# Nanobody substitutions against a DUF1310 protein

The target is a DUF1310 family protein from Streptococcus cuniculi.

Target sequence: MCIIGALAGCGMNKENLTKEQQDRIVDEIIQNYTISSIQFTSFTKDRNTGSYYLKFTINDDEKLQTGLVFSHIEELDDVAYNIGLSPVENFAMLERKKGDMVQEKIDIRITYLGD

Starting nanobody and first template, numbered sequentially along the chain: QVQLQESGGGLVQAGGSLRLSCATSTHLDDLFVVAWFRQAPGKEREFVAVLKIASDSTDYANSVKNRFTISRDNAKNTVYLQMNSLKPEDTAVYYCAAFERGGPSLLGLSAYNWGQGTQVTVSS

Predicted complex (target, then binder):
Amino acid sequence: MCIIGALAGCGMNKENLTKEQQDRIVDEIIQNYTISSIQFTSFTKDRNTGSYYLKFTINDDEKLQTGLVFSHIEELDDVAYNIGLSPVENFAMLERKKGDMVQEKIDIRITYLGD
Amino acid sequence: QVQLQESGGGLVQAGGSLRLSCATSTHLDDLFVVAWFRQAPGKEREFVAVLKIASDSTDYANSVKNRFTISRDNAKNTVYLQMNSLKPEDTAVYYCAAFERGGPSLLGLSAYNWGQGTQVTVSS
């Protein structure tokens, strides 16, 4: 039985991200996608593998729930990384195409973890 | 999984030019991004350039901006890195890296499939 208040499954520890780290994720997403909103919903670490799982919902759309898996927390601090969202059939329509401008982040509604 | 093979490395004097090639085993339009990274002895692998396939947009590390150009030839399933005005600091093994559409949403270097690398040595 998993403990109090967490949506994490057994064997997963709830973790913290700064707002700055979440902002960098948004910065990377909008390099590749056009979105209206993002809601960060959970951040956990698997005790067995050491992998981090960051989950979020795009555009308040249940079909656009997804996440990122990564090995080291400091990977969130490097702007050289690129983010592709899965499954591709749900997110391909949101990909920026040739001629599309990168959005300004101020136009995106961001709901941070803990908000 | 996409296979990547780099070529075109070698020894060149400072101020010279080289063009690296990255041949891919798939059509380039099946990839999400293709990027170049490099690793000098005793240093961590660092980003050099990226080509985003759907938007055809590019980005570069500050240290190579205006000297290096990433480009592609779809007919040959090949991505290029044109390196001009080379400096001794550019000496490294250069790696081509890519990930395919439809893979898991991974962050960081584990998202890429990697080539074997090609050595670039810039003498002063």

Every structure here is a computed model, and every binding outcome is predicted rather than measured.

## 1. P104E and S105K

Problem: What happens when the binder's CDR3 takes both P104E and S105K?

Solution: Computed binding is about unchanged, so the template stays. K105 keeps serine's backbone hydrogen bond with target V69, but trades those to the target's G84 and S86 backbone for one to T66. E104 finds no steady partner, and binder A54 loses its backbone bond with target K98. Gains and losses may cancel.

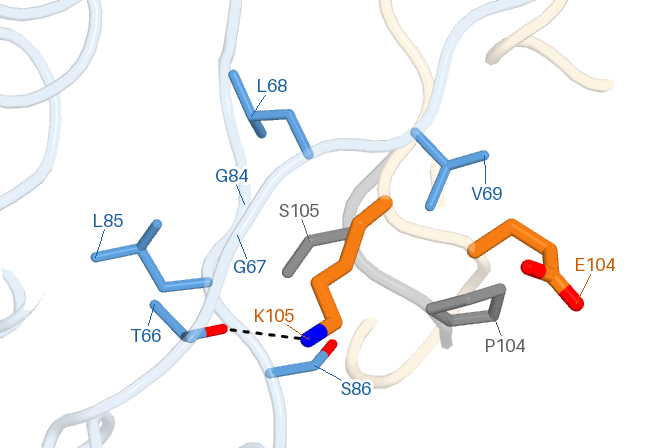
P104E and S105K near target T66, V69, G84 and S86, with old side chains gray, new ones orange and target residues blue. Here and below, any dashes link polar atoms that lie close in one sampled model; the text follows the consensus of the predictions, so the two can differ.

## 2. L106M

Problem: How does L106M in CDR3 compare with the template?

Solution: The predicted effect is neutral, and leucine stays. Leucine rests against target V69, whereas the more flexible methionine only grazes V69 and N82. That nonpolar contact seems to contribute little.

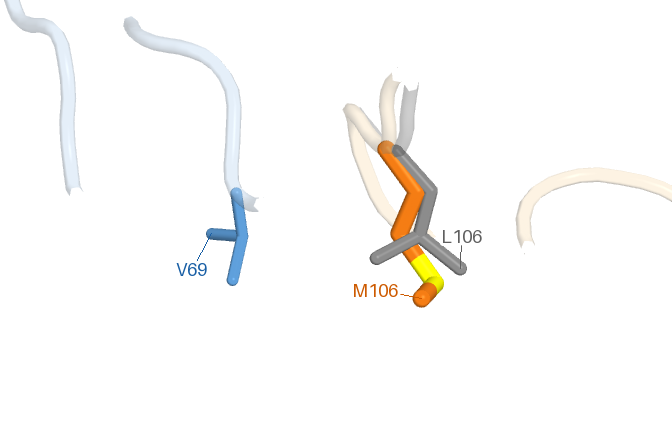
L106M beside target V69.

## 3. K52R

Problem: Does it matter if CDR2 swaps one basic residue for another, K52R?

Solution: Computed binding goes up, and this variant becomes the template. Lysine hydrogen-bonds to target N32, while arginine lies against target Q31 and hydrogen-bonds to N82. Its longer reach and broad guanidinium group may suit this polar surface, despite the nearby positive charge of target R96 and the loss of binder A54's backbone bond with target K98.

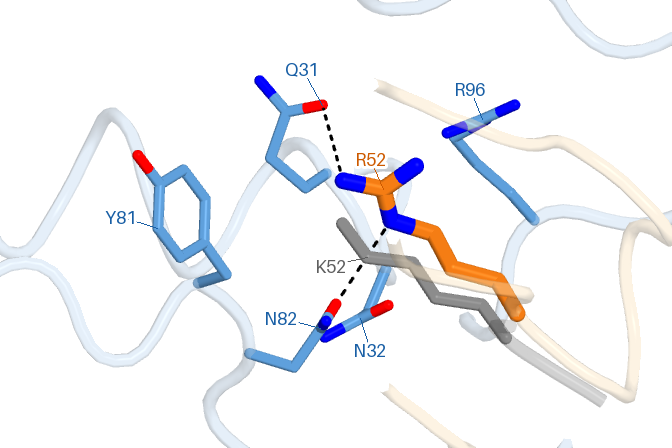
K52R among target Q31, N32, N82 and R96.

## 4. S57N

Problem: What does S57N do in CDR2?

Solution: The variant is inferior by the score and is dropped. Serine and asparagine both hydrogen-bond to target R96, and binder R52 even gains a bond to target N32. These contacts do not explain the decline.

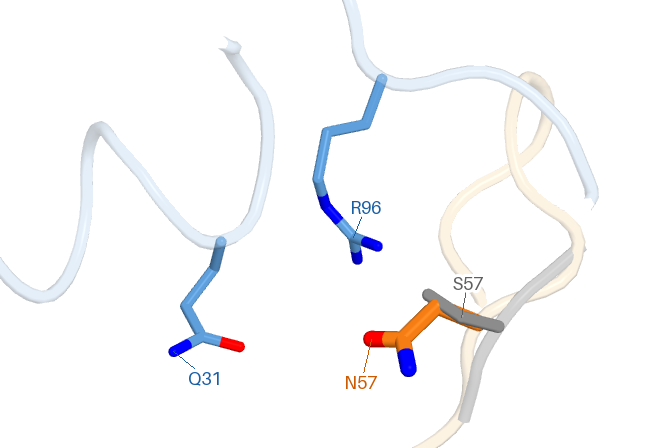
S57N near target Q31 and R96.

## 5. S105P

Problem: What follows from placing proline in CDR3 with S105P?

Solution: The predicted effect is positive, and P105 joins the template. Proline retains the backbone bond with target V69 but gives up serine's contact with L68 and its bonds to the G84 and S86 backbone.

Elsewhere, binder V50 meets target Y81, binder G108 hydrogen-bonds to target N82, and binder Y112 bonds to the target's Y81 backbone, although binder V33 leaves target N82. Proline restricts backbone rotation, so it may hold the loop in a shape that favors the new contacts.

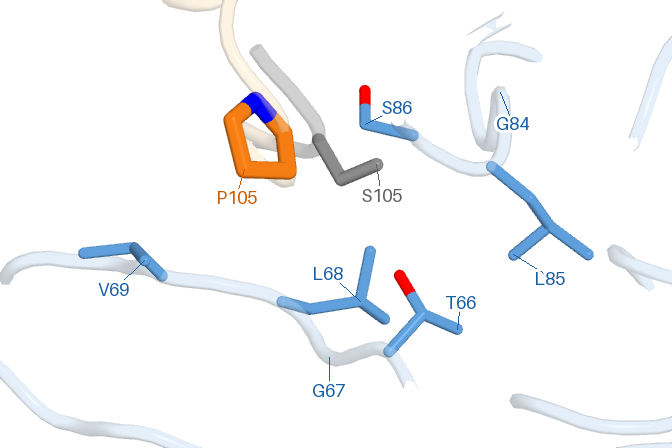
S105P near target L68, V69, G84 and S86.

## 6. L107I

Problem: Can an isomer swap in CDR3, L107I, make a difference?

Solution: Computed binding rises, so I107 is carried forward. Both residues nestle against target F70, L76 and I83. Isoleucine adds L68 but loses V79 and the backbone bond with V69. Branching nearer the backbone may fit this hydrophobic patch better.

Binder V33 and L106 regain contact with target N82 and V69, respectively, and binder S110 hydrogen-bonds to target E75. Meanwhile, binder F32 leaves target E95, and binder Y112 loses its bond to target Y81.

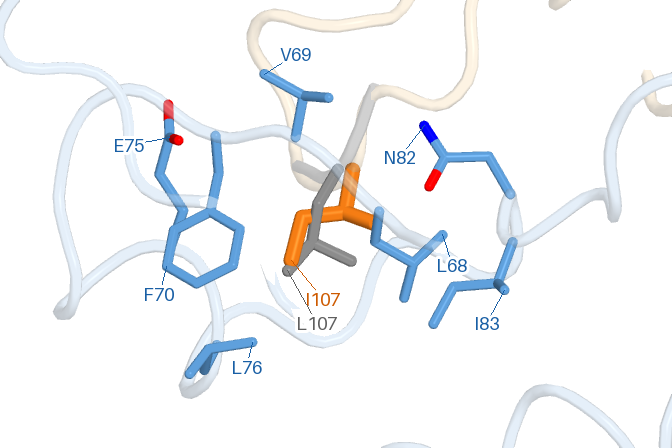
L107I with target L68, F70, L76 and I83.

## 7. S55T

Problem: What comes of adding a methyl group in CDR2 through S55T?

Solution: Computed binding goes down sharply, and serine stays. Either residue lies against target R96 and K97, but binder D56 loses contact with target K98. Threonine's branch may disturb the local backbone, though the contacts hardly account for so large a fall.

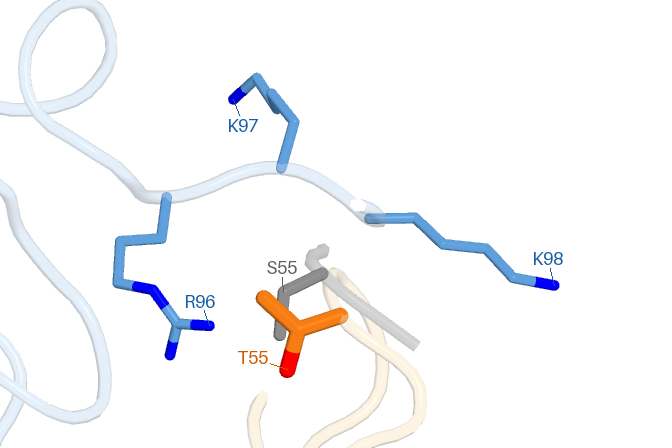
S55T beside target R96, K97 and K98.

## 8. A54R

Problem: How does the charged substitution A54R fare in CDR2?

Solution: Variant and template are about level by the score, so alanine remains. Alanine only skims the target's E95 to K98 loop. Arginine forms a salt bridge with E95 but also approaches the positive K97, so repulsion may offset the attraction.

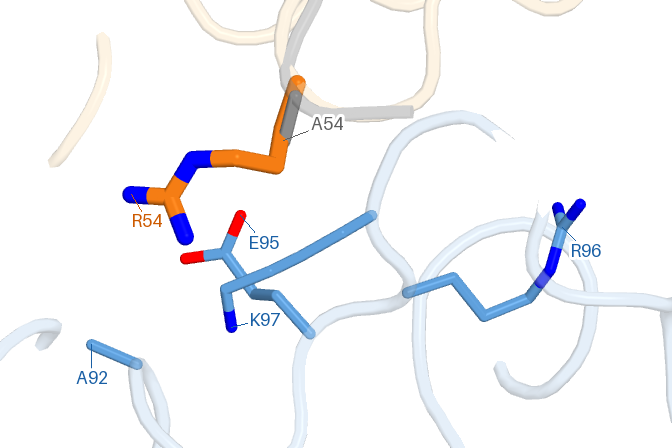
A54R near target E95 and K97.

## 9. S57N

Problem: With P105 and I107 now in the template, what does S57N do?

Solution: The predicted effect is negative, and the template keeps S57. Here both side chains make only glancing contact with target R96. Asparagine is disfavored in both backgrounds, for reasons the contacts do not reveal.

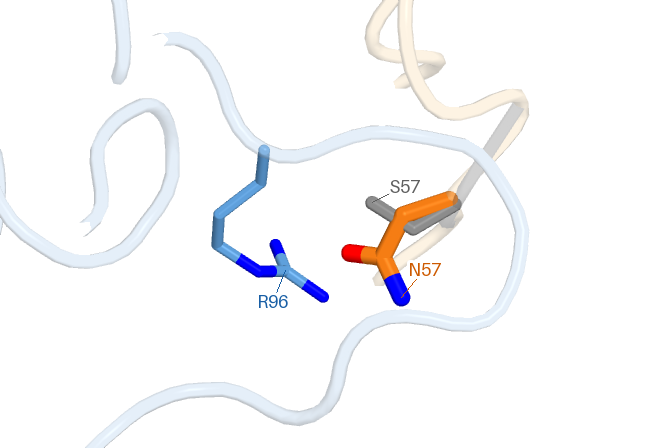
S57N beside target R96.

## 10. F99R and G102V

Problem: What results from combining F99R and G102V in CDR3?

Solution: The pair is superior by the score, and both enter the template. Phenylalanine leans on target N82, whereas arginine hydrogen-bonds to that residue's backbone. Glycine and valine alike just brush target V88. The new bond could help, as could a stiffer loop without glycine, but neither substitution is tested alone.

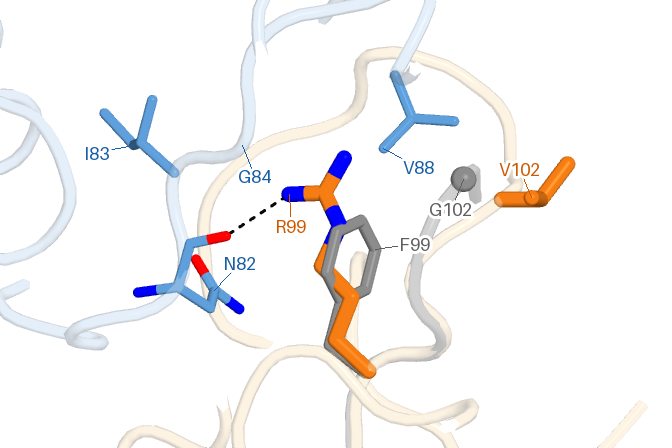
F99R and G102V near target N82 and V88.

## 11. G108M

Problem: What happens when G108M adds a side chain in CDR3?

Solution: The predicted effect is strongly negative, so G108 stays. Glycine's backbone bond to target N82 disappears, methionine only grazes target V69, and the binder shifts position. Binder P105 loses its bond with V69, and binder I107 leaves target F70 and I83.

New contacts from binder S57, P104 and L109 to target R96, S86 and F70, respectively, do not compensate. The original arrangement probably needs glycine's small size or backbone freedom.

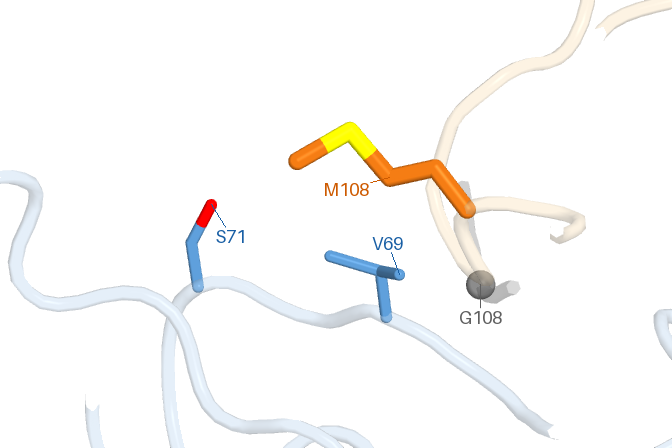
G108M near target V69 and S71, with the old binder laid onto the new pose.

## 12. S110V

Problem: Does exchanging polar for nonpolar with S110V matter in CDR3?

Solution: Computed binding holds about steady, and the template is unchanged. By now serine has only a faint contact with target E75, and valine has no consistent partner. There is apparently little to lose.

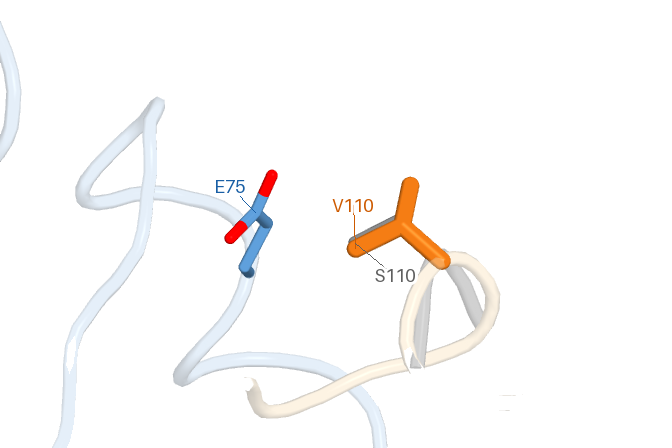
S110V near target E75.

## 13. R52Y

Problem: How does an aromatic substitution, R52Y, fare in CDR2?

Solution: Computed binding goes down, so arginine is retained. Tyrosine keeps arginine's contact with target Q31 and adds N32 and Y81, yet touching more residues does not help. A rigid, neutral ring may suit this polar surface less well than a flexible guanidinium-tipped chain.

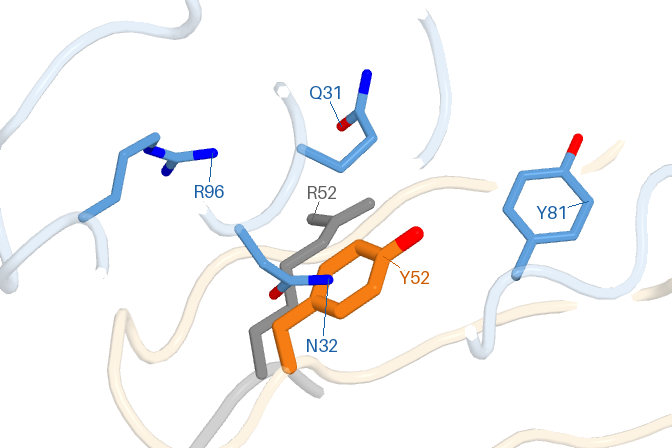
R52Y among target Q31, N32 and Y81.

## 14. L106G

Problem: What follows when L106G removes a CDR3 side chain?

Solution: The predicted effect is negligible, and leucine remains. Contact with target V69 fades at this position, while binder P105 settles against V69 and may compensate. Together with L106M, this suggests a tolerant site.

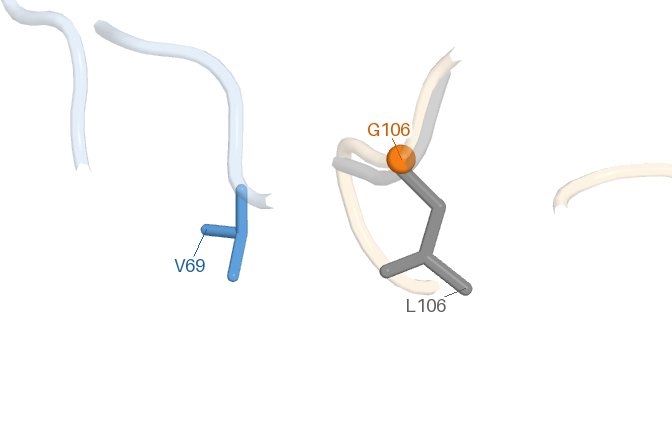
L106G beside target V69.

## 15. V50L and R52T

Problem: What do V50L and R52T do together in CDR2?

Solution: This variant is far inferior by the score and is discarded. Leucine keeps valine's contact with target Y81, but threonine loses arginine's contact with target Q31 and scarcely reaches N32. Binder V33 leaves target N82 and binder Y112 leaves target A80, although binder S57 gains a bond to target R96. Threonine may be too short or leucine too bulky, and their effects cannot be separated.

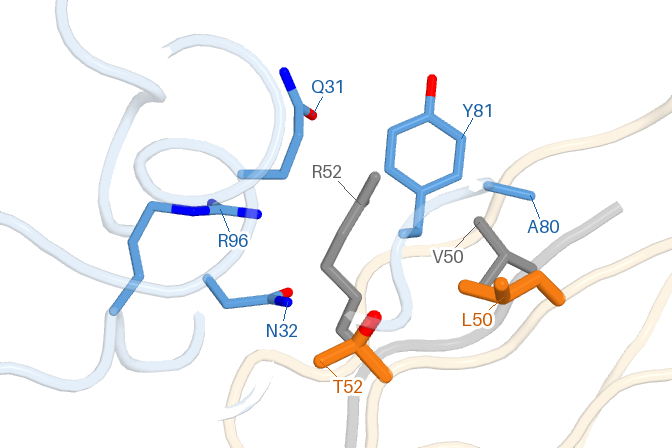
V50L and R52T near target Q31, N32, A80 and Y81.

## 16. A111G

Problem: What is the effect of trimming a methyl group from CDR3 with A111G?

Solution: Computed binding hardly moves, so alanine stays. Both residues only skim target N82, suggesting that the methyl matters little. Binder R99 gains contact and a hydrogen bond with the target's G84 backbone, without a net predicted benefit.

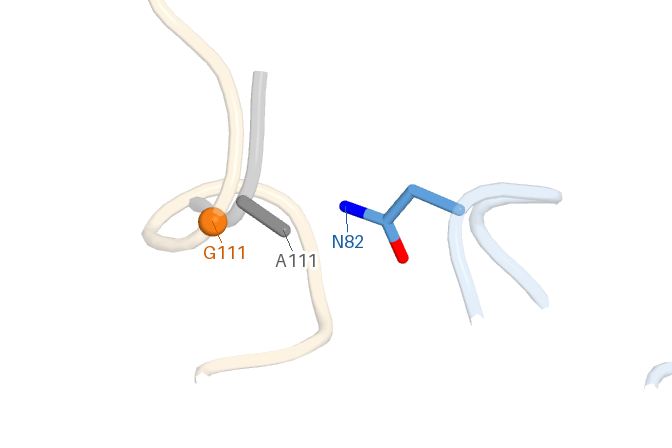
A111G beside target N82.

## What the predictions favor

The best design carries K52R, F99R, G102V, S105P and L107I. Its predicted binding is far above that of the starting nanobody, and its interface is modeled with confidence.

Final sequence: QVQLQESGGGLVQAGGSLRLSCATSTHLDDLFVVAWFRQAPGKEREFVAVLRIASDSTDYANSVKNRFTISRDNAKNTVYLQMNSLKPEDTAVYYCAARERVGPPLIGLSAYNWGQGTQVTVSS

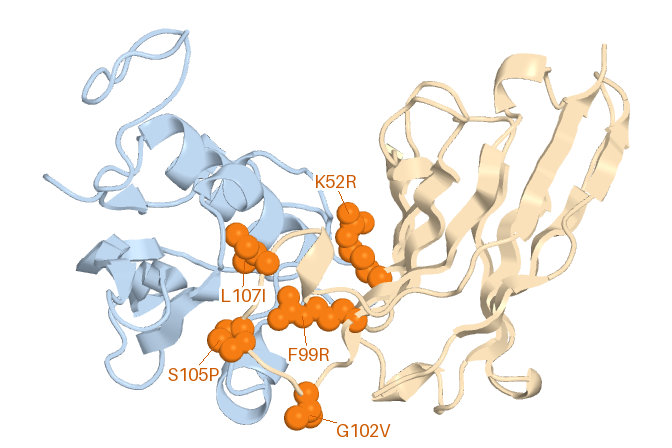
The whole final complex, with the target pale blue, the binder pale orange and the side chains that differ from the start as orange spheres.

The predictions favor a CDR3 that combines hydrophobic fit with backbone hydrogen bonds. Binder I107 supplies a branched nonpolar side chain for target L68, F70, L76 and I83. Binder P105 offers a constrained backbone that bonds with target V69, and the tiny binder G108 bonds to target N82. Binder R99, favored together with V102, reaches the target's N82 backbone, while binder R101 supplies a positive charge for target E95.

Around this core, the model uses aromatic and nonpolar residues. Binder F32 lies against target N32, Y33, I83 and G84, binder F47 and V50 against target Y81, binder V33 against target N82, and binder Y112 against target A80 and N82. In CDR2, the predictions prefer arginine at 52, beside target Q31, and small serines at 55 and 57, near target R96.

Above all, the predictions argue against bulk at binder position 108, threonine at 55, and V50L combined with R52T. They also disfavor tyrosine at 52 and asparagine at 57. The substitutions tried at binder positions 54, 106, 110 and 111 leave computed binding about the same, even when they add a salt bridge or a hydrogen bond.